Tuning a minibinder against a Streptomyces HEAT repeat protein

A tryptophan marks one end of this site, on a HEAT repeat domain-containing protein from Streptomyces. The rest is largely polar helix surface and neighboring loops. The binder is an 84-residue miniprotein that faces it with a helix and a small sheet. All structures and outcomes here come from a prediction model, not from measurement, and real binding may differ.

Target sequence: MTSNAGTEPRTDRTGPDRSASMRDAVSDSWSVRAAAGRRLAADAEVPEVAVVLGRLLLDAHNTFVTRETAEALLLRGDVPGLRLVLAALATADAQSGDQIQSAILNVCEQSREDIERLSELAAALVPDRDAGVREEARGLLGPGR

Starting binder: MDRWERVMDRFRRFFRRLRDAVRANGPDGVTLHVDFERNDDGIIIVRENYSVAGEPIDSLSGRLTEDEVPAFLEAFRRYLAELL

The predicted pose of the binder on its target:
Amino acid sequence: MTSNAGTEPRTDRTGPDRSASMRDAVSDSWSVRAAAGRRLAADAEVPEVAVVLGRLLLDAHNTFVTRETAEALLLRGDVPGLRLVLAALATADAQSGDQIQSAILNVCEQSREDIERLSELAAALVPDRDAGVREEARGLLGPGR
Amino acid sequence: MDRWERVMDRFRRFFRRLRDAVRANGPDGVTLHVDFERNDDGIIIVRENYSVAGEPIDSLSGRLTEDEVPAFLEAFRRYLAELL
Repeated sequence: MTSNAGTEPRTDRTGPDRSASMRDAVSDSWSVRAAAGRRLAADAEVPEVAVVLGRLLLDAHNTFVTRETAEALLLRGDVPGLRLVLAALATADAQSGDQIQSAILNVCEQSREDIERLSELAAALVPDRDAGVREEARGLLGPGR
Repeated sequence: MDRWERVMDRFRRFFRRLRDAVRANGPDGVTLHVDFERNDDGIIIVRENYSVAGEPIDSLSGRLTEDEVPAFLEAFRRYLAELL
């Protein structure tokens, strides 16, 4: 009946939809914040959006916001999305870090093909300007994956 | 250090949070949901989440090989026994 689940892995929203999503990102409701994270992920390369996504990745009140935002960024399948996730992981406490690791598993480690794609993206981040991102990228490429 | 140990460390942290929630709310006030799924390469994905009074509180996912499932289930059984 409905086809909206999974129909927009890459959103085309701009302008007014972004403003609403930015407002939603500070809602008292965790489900509204999580939905904002999912929608804003498409605009991860916009600097003001990236700042908000970083906060949602490290949401102080509900780890579901962290996981949903991380998964949406990883579903982009590109280096900018992965970069934001690894930047957050580098500063995360144990609980947030566990959720970000769960997101990586859920989106990027479901098959050998997924893991190979993740490795390619992570390799692009080994020379990143941020030490935390470099460290996390190397961790994804390390032995024992 | 090794992947198995890292996975079990994450689940141990999850169970400590679950235990604390059960102690604070009583076992009847906490719902734990557990799901196991086999993916394309025979990898087992375990997903766990708990809620308190219908409110989702925490979740965790882990990757297990088929050979790791018996040890995971034994650890899980022990953690559940300790909740009570």

At the start, the binder's first helix lays Arg10, Arg13 and Arg17 against the target stretch from Ala94 to Gln101, with Arg13 forming a salt bridge to target Asp98. Binder residues 58 to 61, on the third strand, run along target Asp98 to Asn106, while binder Asn39 and Asp41 reach the target loop at Gln110 and the adjoining Arg112. Each variant is made from the current lead, initially this starting binder, and compared with it.

Variant 1. Computationally, the binder carrying R17Y+G62A binds less well than the current lead. In the first helix, Tyr17 rests against target Gln95 as the arginine did, and on the third strand Ala62 only grazes target Leu105, like the glycine. Elsewhere, binder Asp41 stops leaning on target Arg112. The mutated positions show little change in contacts, and neither can be blamed separately.

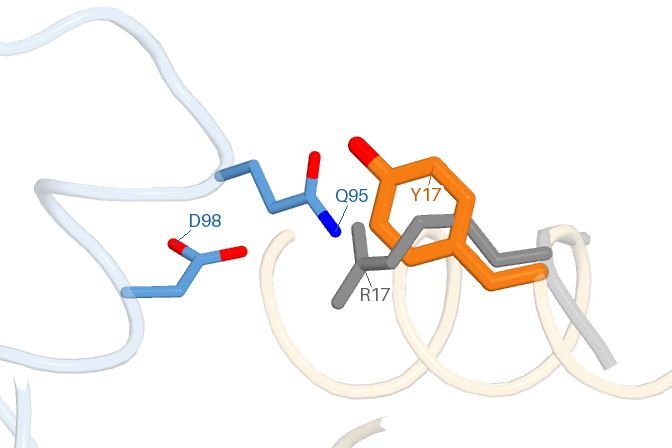
R17Y near target Gln95 and Asp98, with the old side chain gray, the new one orange and target residues blue. In every panel, a dashed line is a polar contact in that particular model; only those that persist from model to model count as bonds in the text.

Variant 2. N39F+R47H seems, in the model, to strongly disfavor complex formation. Asn39, on the first strand, hydrogen bonds to the backbone of target Gln110, whereas phenylalanine can only lie against that residue. On the second strand, Arg47 brushes target Asn106 and Gln110, and histidine reaches just Asn106. Binder Ser61 gains a hydrogen bond to target Arg67. Losing the polar anchor at 39 is a plausible cause, though the mutations are not separated.

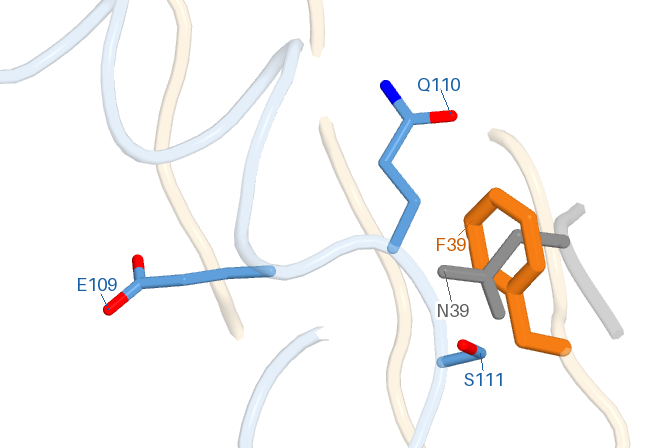
N39F beside target Glu109, Gln110 and Ser111.

Variant 3. With I45W+L60S, predicted affinity falls sharply. Ile45 on the second strand normally sits against target Leu105, and Leu60 on the third against target Asp98. The model cannot place this variant reliably, so there are no new contacts to read. Tryptophan may crowd its spot, serine may leave a gap, or both.

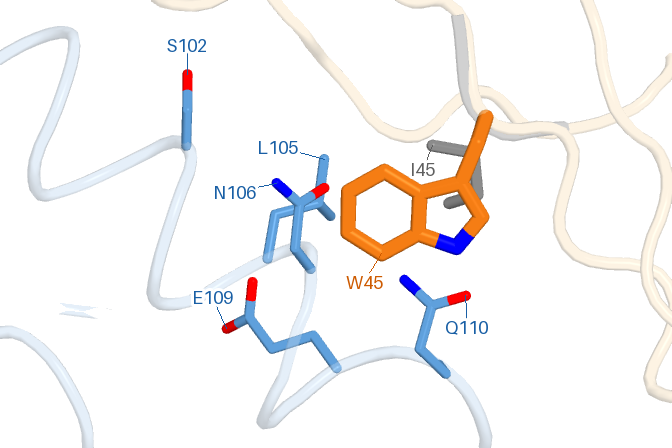
I45W laid onto the earlier design's pose, with target Ser102, Leu105, Asn106, Glu109 and Gln110.

Variant 4. The binder carrying S59V compares unfavorably with the current lead in predicted binding. Ser59, on the third strand, hydrogen bonds to target Arg67. Valine replaces that with nonpolar contact to target Phe64 and Arg67, keeping the backbone hydrogen bond to target Gln99. In this setting, the added packing apparently does not repay the lost bond.

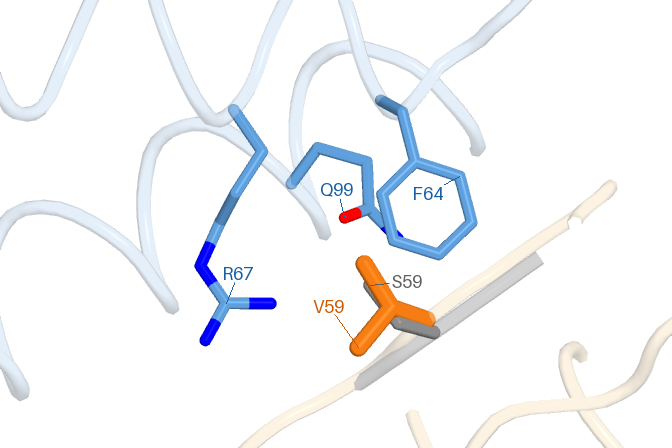
S59V among target Phe64, Arg67 and Gln99.

Variant 5. E55D seems to leave modelled complex formation about where it was. Glu55, on the third strand, just reaches target Trp30, and the shorter aspartate has no lasting contact. Binder Asp41 also loses its salt bridge to target Arg112, which suggests that neither interaction carries much weight here.

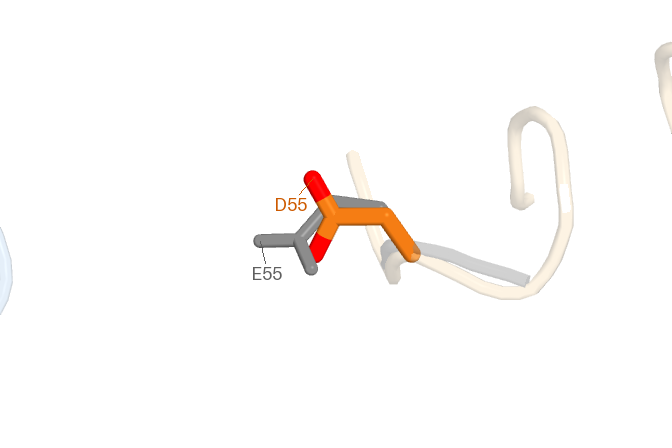
E55D, with the old binder laid onto the new pose and no target residue close enough to be drawn.

Variant 6. L60A lowers the binder's predicted affinity. Leucine lies against target Asp98, while alanine manages only a faint touch on target Ser102. Next door, binder Ser61 gains a hydrogen bond to target Ser102 and loses the one to target Asn106. Position 60 probably needs nonpolar bulk to seat this strand.

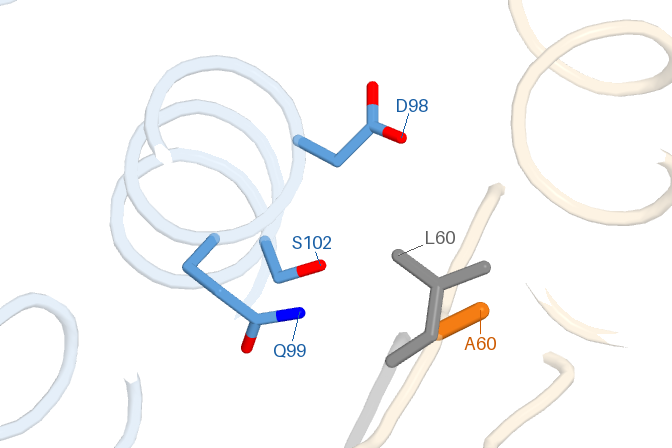
L60A with target Asp98, Gln99 and Ser102.

Variant 7. Computationally, the R12K binder performs comparably to the current lead. Position 12 is in the first helix, but neither arginine nor lysine keeps any contact with the target. A swap that preserves charge away from the interface would be expected to matter little.

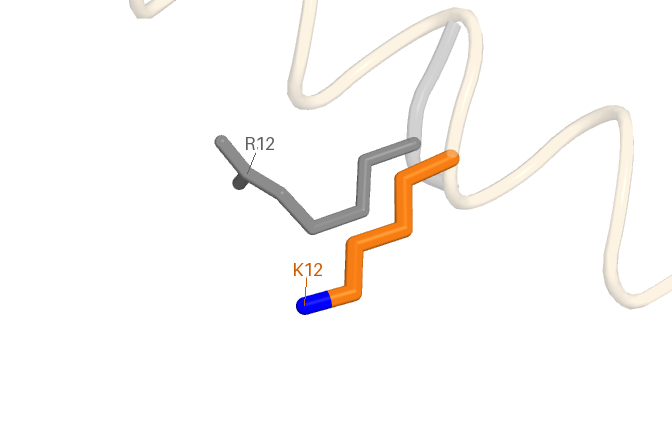
R12K, with no target residue close enough to be drawn.

Variant 8. L60E appears to work heavily against the predicted complex. No trustworthy binding arrangement emerges, so the explanation is an inference. Glutamate removes the nonpolar side chain that lay against target Asp98, and it would also bring a negative charge up to that acid.

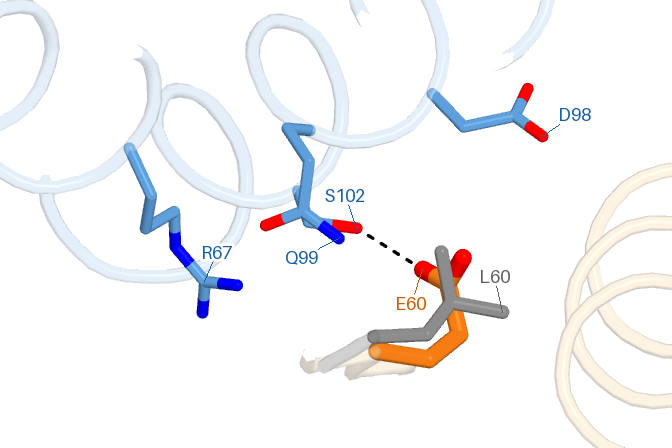
L60E with target Arg67, Asp98, Gln99 and Ser102.

Variant 9. When D58Y+L60M is introduced, computed affinity drops. On the third strand, Asp58 hydrogen bonds to target Gln99, while tyrosine instead lies on target Gln95 and bonds to Asp98. Met60 gives up leucine's contact with target Asp98 and only skims Ser102. Binder Arg6 gains a hydrogen bond to the backbone of target Gly144. Flexible methionine may fill the space less well than leucine, but this pair alone cannot show that.

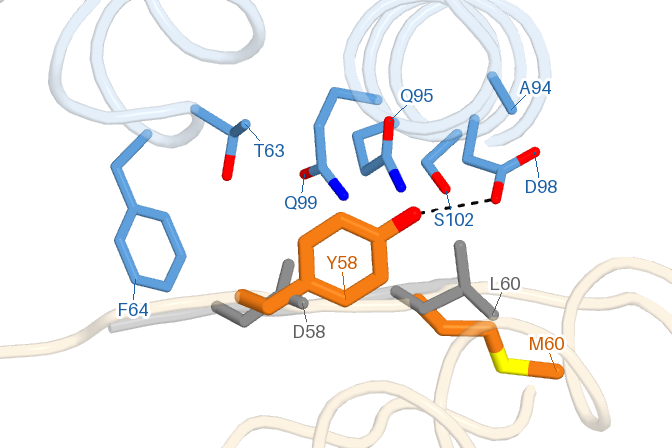
D58Y+L60M with target Thr63, Phe64, Ala94, Gln95, Asp98, Gln99 and Ser102.

Variant 10. The binder carrying R17E+L60R is predicted to bind far less well than the current lead. Arg17 had contacted target Gln95 and Leu60 target Asp98, but the variant finds no dependable placement. Arginine at 60 might look like a partner for Asp98, yet it also removes nonpolar bulk, and Glu17 adds an acid near the same target residue. Either could be responsible.

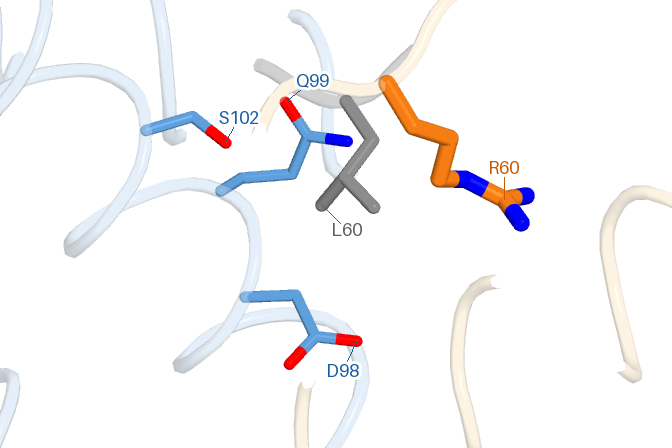
L60R with target Asp98, Gln99 and Ser102.

Variant 11. D58Y alone seems to have little effect on modelled complex formation. Tyrosine hydrogen bonds to target Gln99, as aspartate did, and adds contact with target Thr63 and Gln99. Position 58 thus tolerates a large polar ring. This points to L60M, alone or in combination, as the trouble in variant 9.

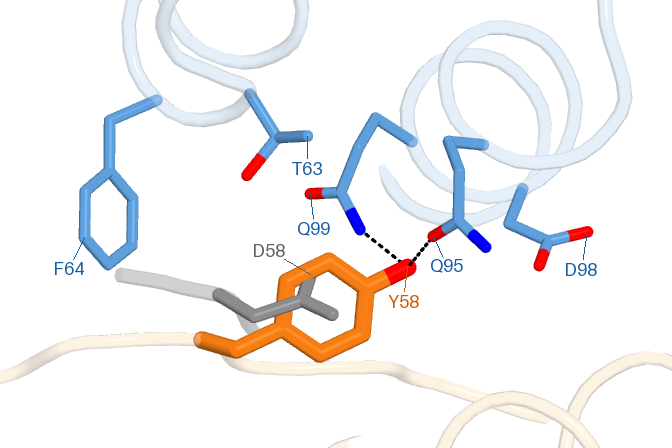
D58Y with target Thr63, Phe64, Gln95, Asp98 and Gln99.

Variant 12. With I57G, predicted affinity rises substantially, and this becomes the current lead. Ile57, on the third strand, hardly reaches target Phe64, and glycine makes only glancing contact with target Thr63 and Arg67. The gain shows up next door, where binder Asp58 now hydrogen bonds to target Gln95 and nestles against Gln95 and Gln99. Removing a branched side chain probably gives the strand the room or flexibility to settle closer.

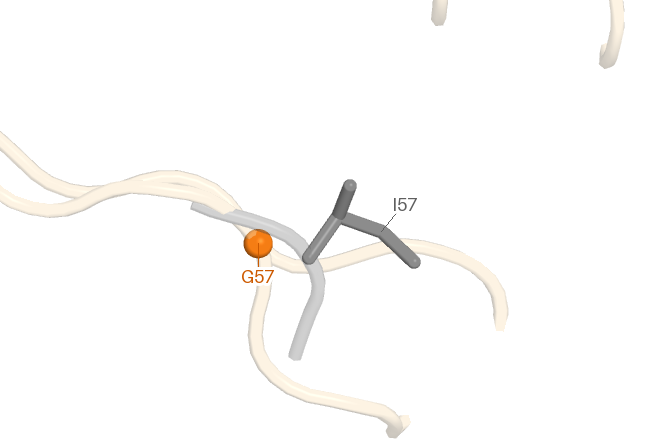
I57G, with no target residue close enough to be drawn.

Variant 13. Computationally, R17S+D58A binds more weakly than the current lead. In that lead, Arg17 contacts target Gln95 and forms a salt bridge with Asp98, and serine does neither. Asp58 hydrogen bonds to target Thr63 and Gln95 and lies against Gln95 and Gln99, whereas alanine merely brushes Thr63 and Gln99. Both mutations strip contacts from the same patch, so their shares are unknown.

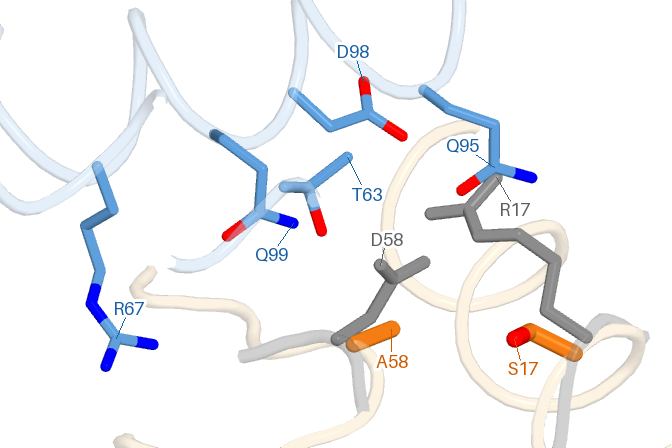
R17S+D58A with target Thr63, Arg67, Gln95, Asp98 and Gln99.

Variant 14. R13L+E55K seems to severely disfavor the predicted complex. The model gives no credible docking for it. Arg13 had lain against target Ala94 and paired with Asp98, a salt bridge leucine cannot make, while Glu55 only grazed target Trp30. That makes R13L the likelier cause, although the charge reversal at 55 is not tested alone.

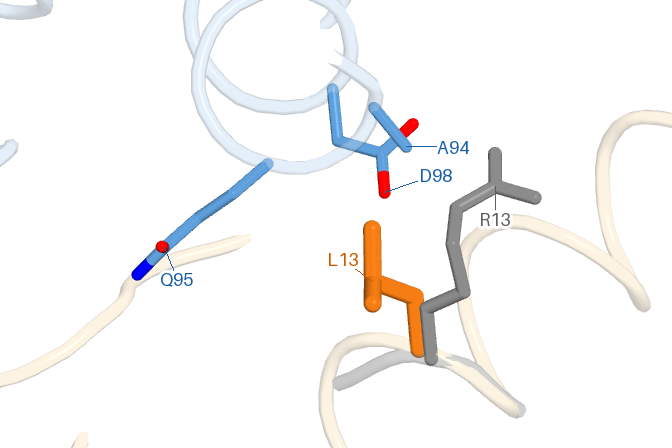
R13L laid onto the earlier design's pose, with target Ala94, Gln95 and Asp98.

Variant 15. S59V+G62A raises predicted affinity, and both mutations join I57G in the current lead. Val59 keeps serine's contact with target Arg67 and the backbone hydrogen bond to target Gln99, and adds another to target Ser102. Ala62 still only skims target Leu105. Elsewhere, the backbone of binder Gly57 bonds to target Arg67, binder Arg63 forms a salt bridge with target Glu109, and binder Arg3 meets target Arg145, while binder Ile45 leaves target Leu105.

Both mutations appeared earlier in variants that lost ground, so context seems to matter. After I57G, Ser59 no longer hydrogen bonds to target Arg67, so valine may have less to give up than in variant 4. Ala62 could also contribute.

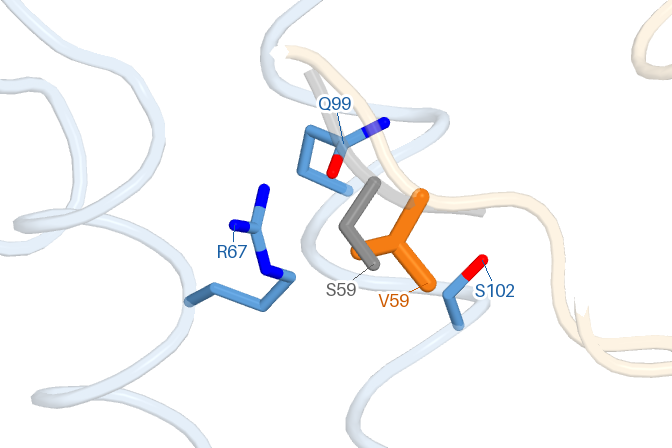
S59V with target Arg67, Gln99 and Ser102.

Variant 16. The binder carrying I43L+L60F compares favorably in predicted binding and becomes the current lead. On the second strand, Ile43 hardly touches target Ile115, while leucine fits against both Ser111 and Ile115. Nearby, binder Asp41 gains a backbone hydrogen bond to target Arg112. Phe60 only grazes target Ser102, as leucine does by this stage. The visible gains surround position 43, but neither mutation is isolated. Phenylalanine does preserve nonpolar bulk at 60.

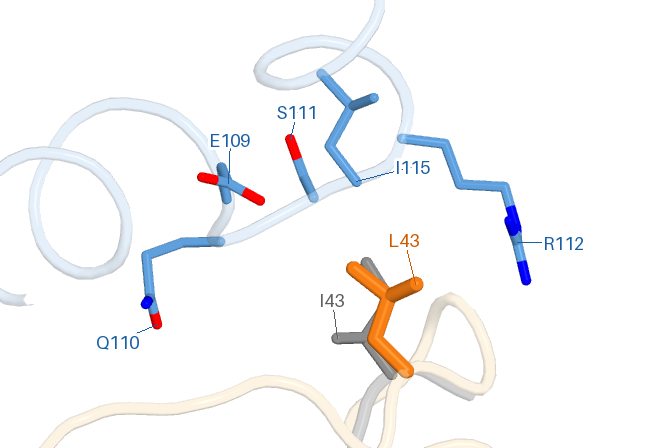
I43L with target Glu109, Gln110, Ser111, Arg112 and Ile115.

Variant 17. E55D, tried on this newer lead, seems to leave predicted complex formation unaffected. Glu55 now rests against target Trp30, and aspartate does too. The length of the acid appears unimportant, so the lead keeps glutamate.

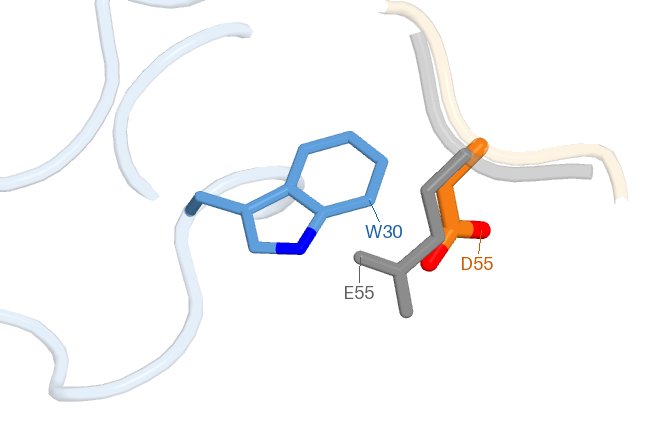
E55D beside target Trp30.

Variant 18. With R17Y alone, computed affinity holds steady. Tyrosine lies against target Gln95 just as arginine does, suggesting that reach matters more than charge here. Binder Arg63 is no longer close to the like-charged target Arg145, without evident benefit. The lead keeps Arg17.

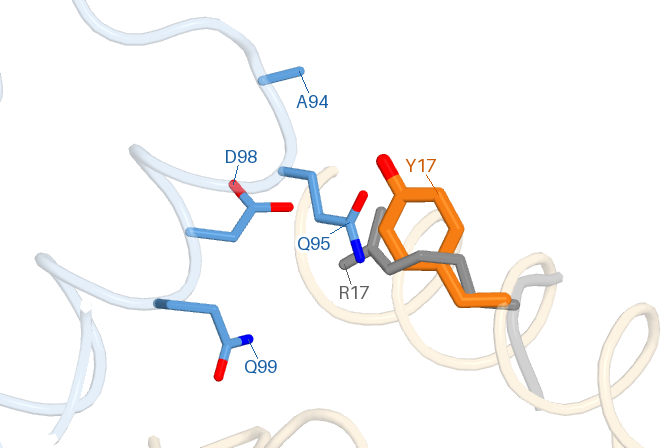
R17Y with target Ala94, Gln95, Asp98 and Gln99.

The best design overall is variant 16, which carries I43L+I57G+S59V+L60F+G62A. It is predicted to bind far better than the starting binder, and the model is confident about its interface.

Final binder: MDRWERVMDRFRRFFRRLRDAVRANGPDGVTLHVDFERNDDGLIIVRENYSVAGEPGDVFSARLTEDEVPAFLEAFRRYLAELL

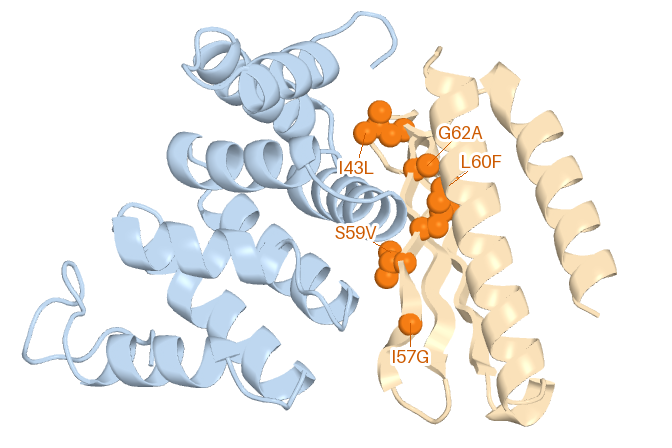
The whole final complex, with the target pale blue, the binder pale orange and side chains that differ from the start as orange spheres.

So what does this target want? The predictions favor a binder strand lying close along its helices, with backbone hydrogen bonds from binder positions 57, 59 and 61 to target Arg67, Gln99 and Ser102. Glycine at 57 is the clearest single gain. Position 58 suits a side chain that can hydrogen bond, with aspartate in the final design and tyrosine tolerated earlier. Valine at 59 and alanine at 62 are favored as a pair once Gly57 is present. Position 60 does best with leucine or phenylalanine, and every variant with a small, charged or methionine side chain there fares worse.

Around that strand, the predictions favor keeping binder Arg10 and Arg13 against target Asp98, and a long or aromatic residue at 17 against target Gln95. At the other end, they favor binder Asn39 and Asp41 bonding to the target backbone at Gln110 and Arg112, leucine at 43 against target Ile115, and binder Arg63 paired with target Glu109. Binder Glu55 and Pro56 cover target Trp30, where either acid serves at 55. Above all, avoid an acid at 60 beside target Asp98. Replacing Arg13 or Asn39 with a nonpolar residue, or putting tryptophan at 45, also looks risky, though each is seen only alongside another mutation.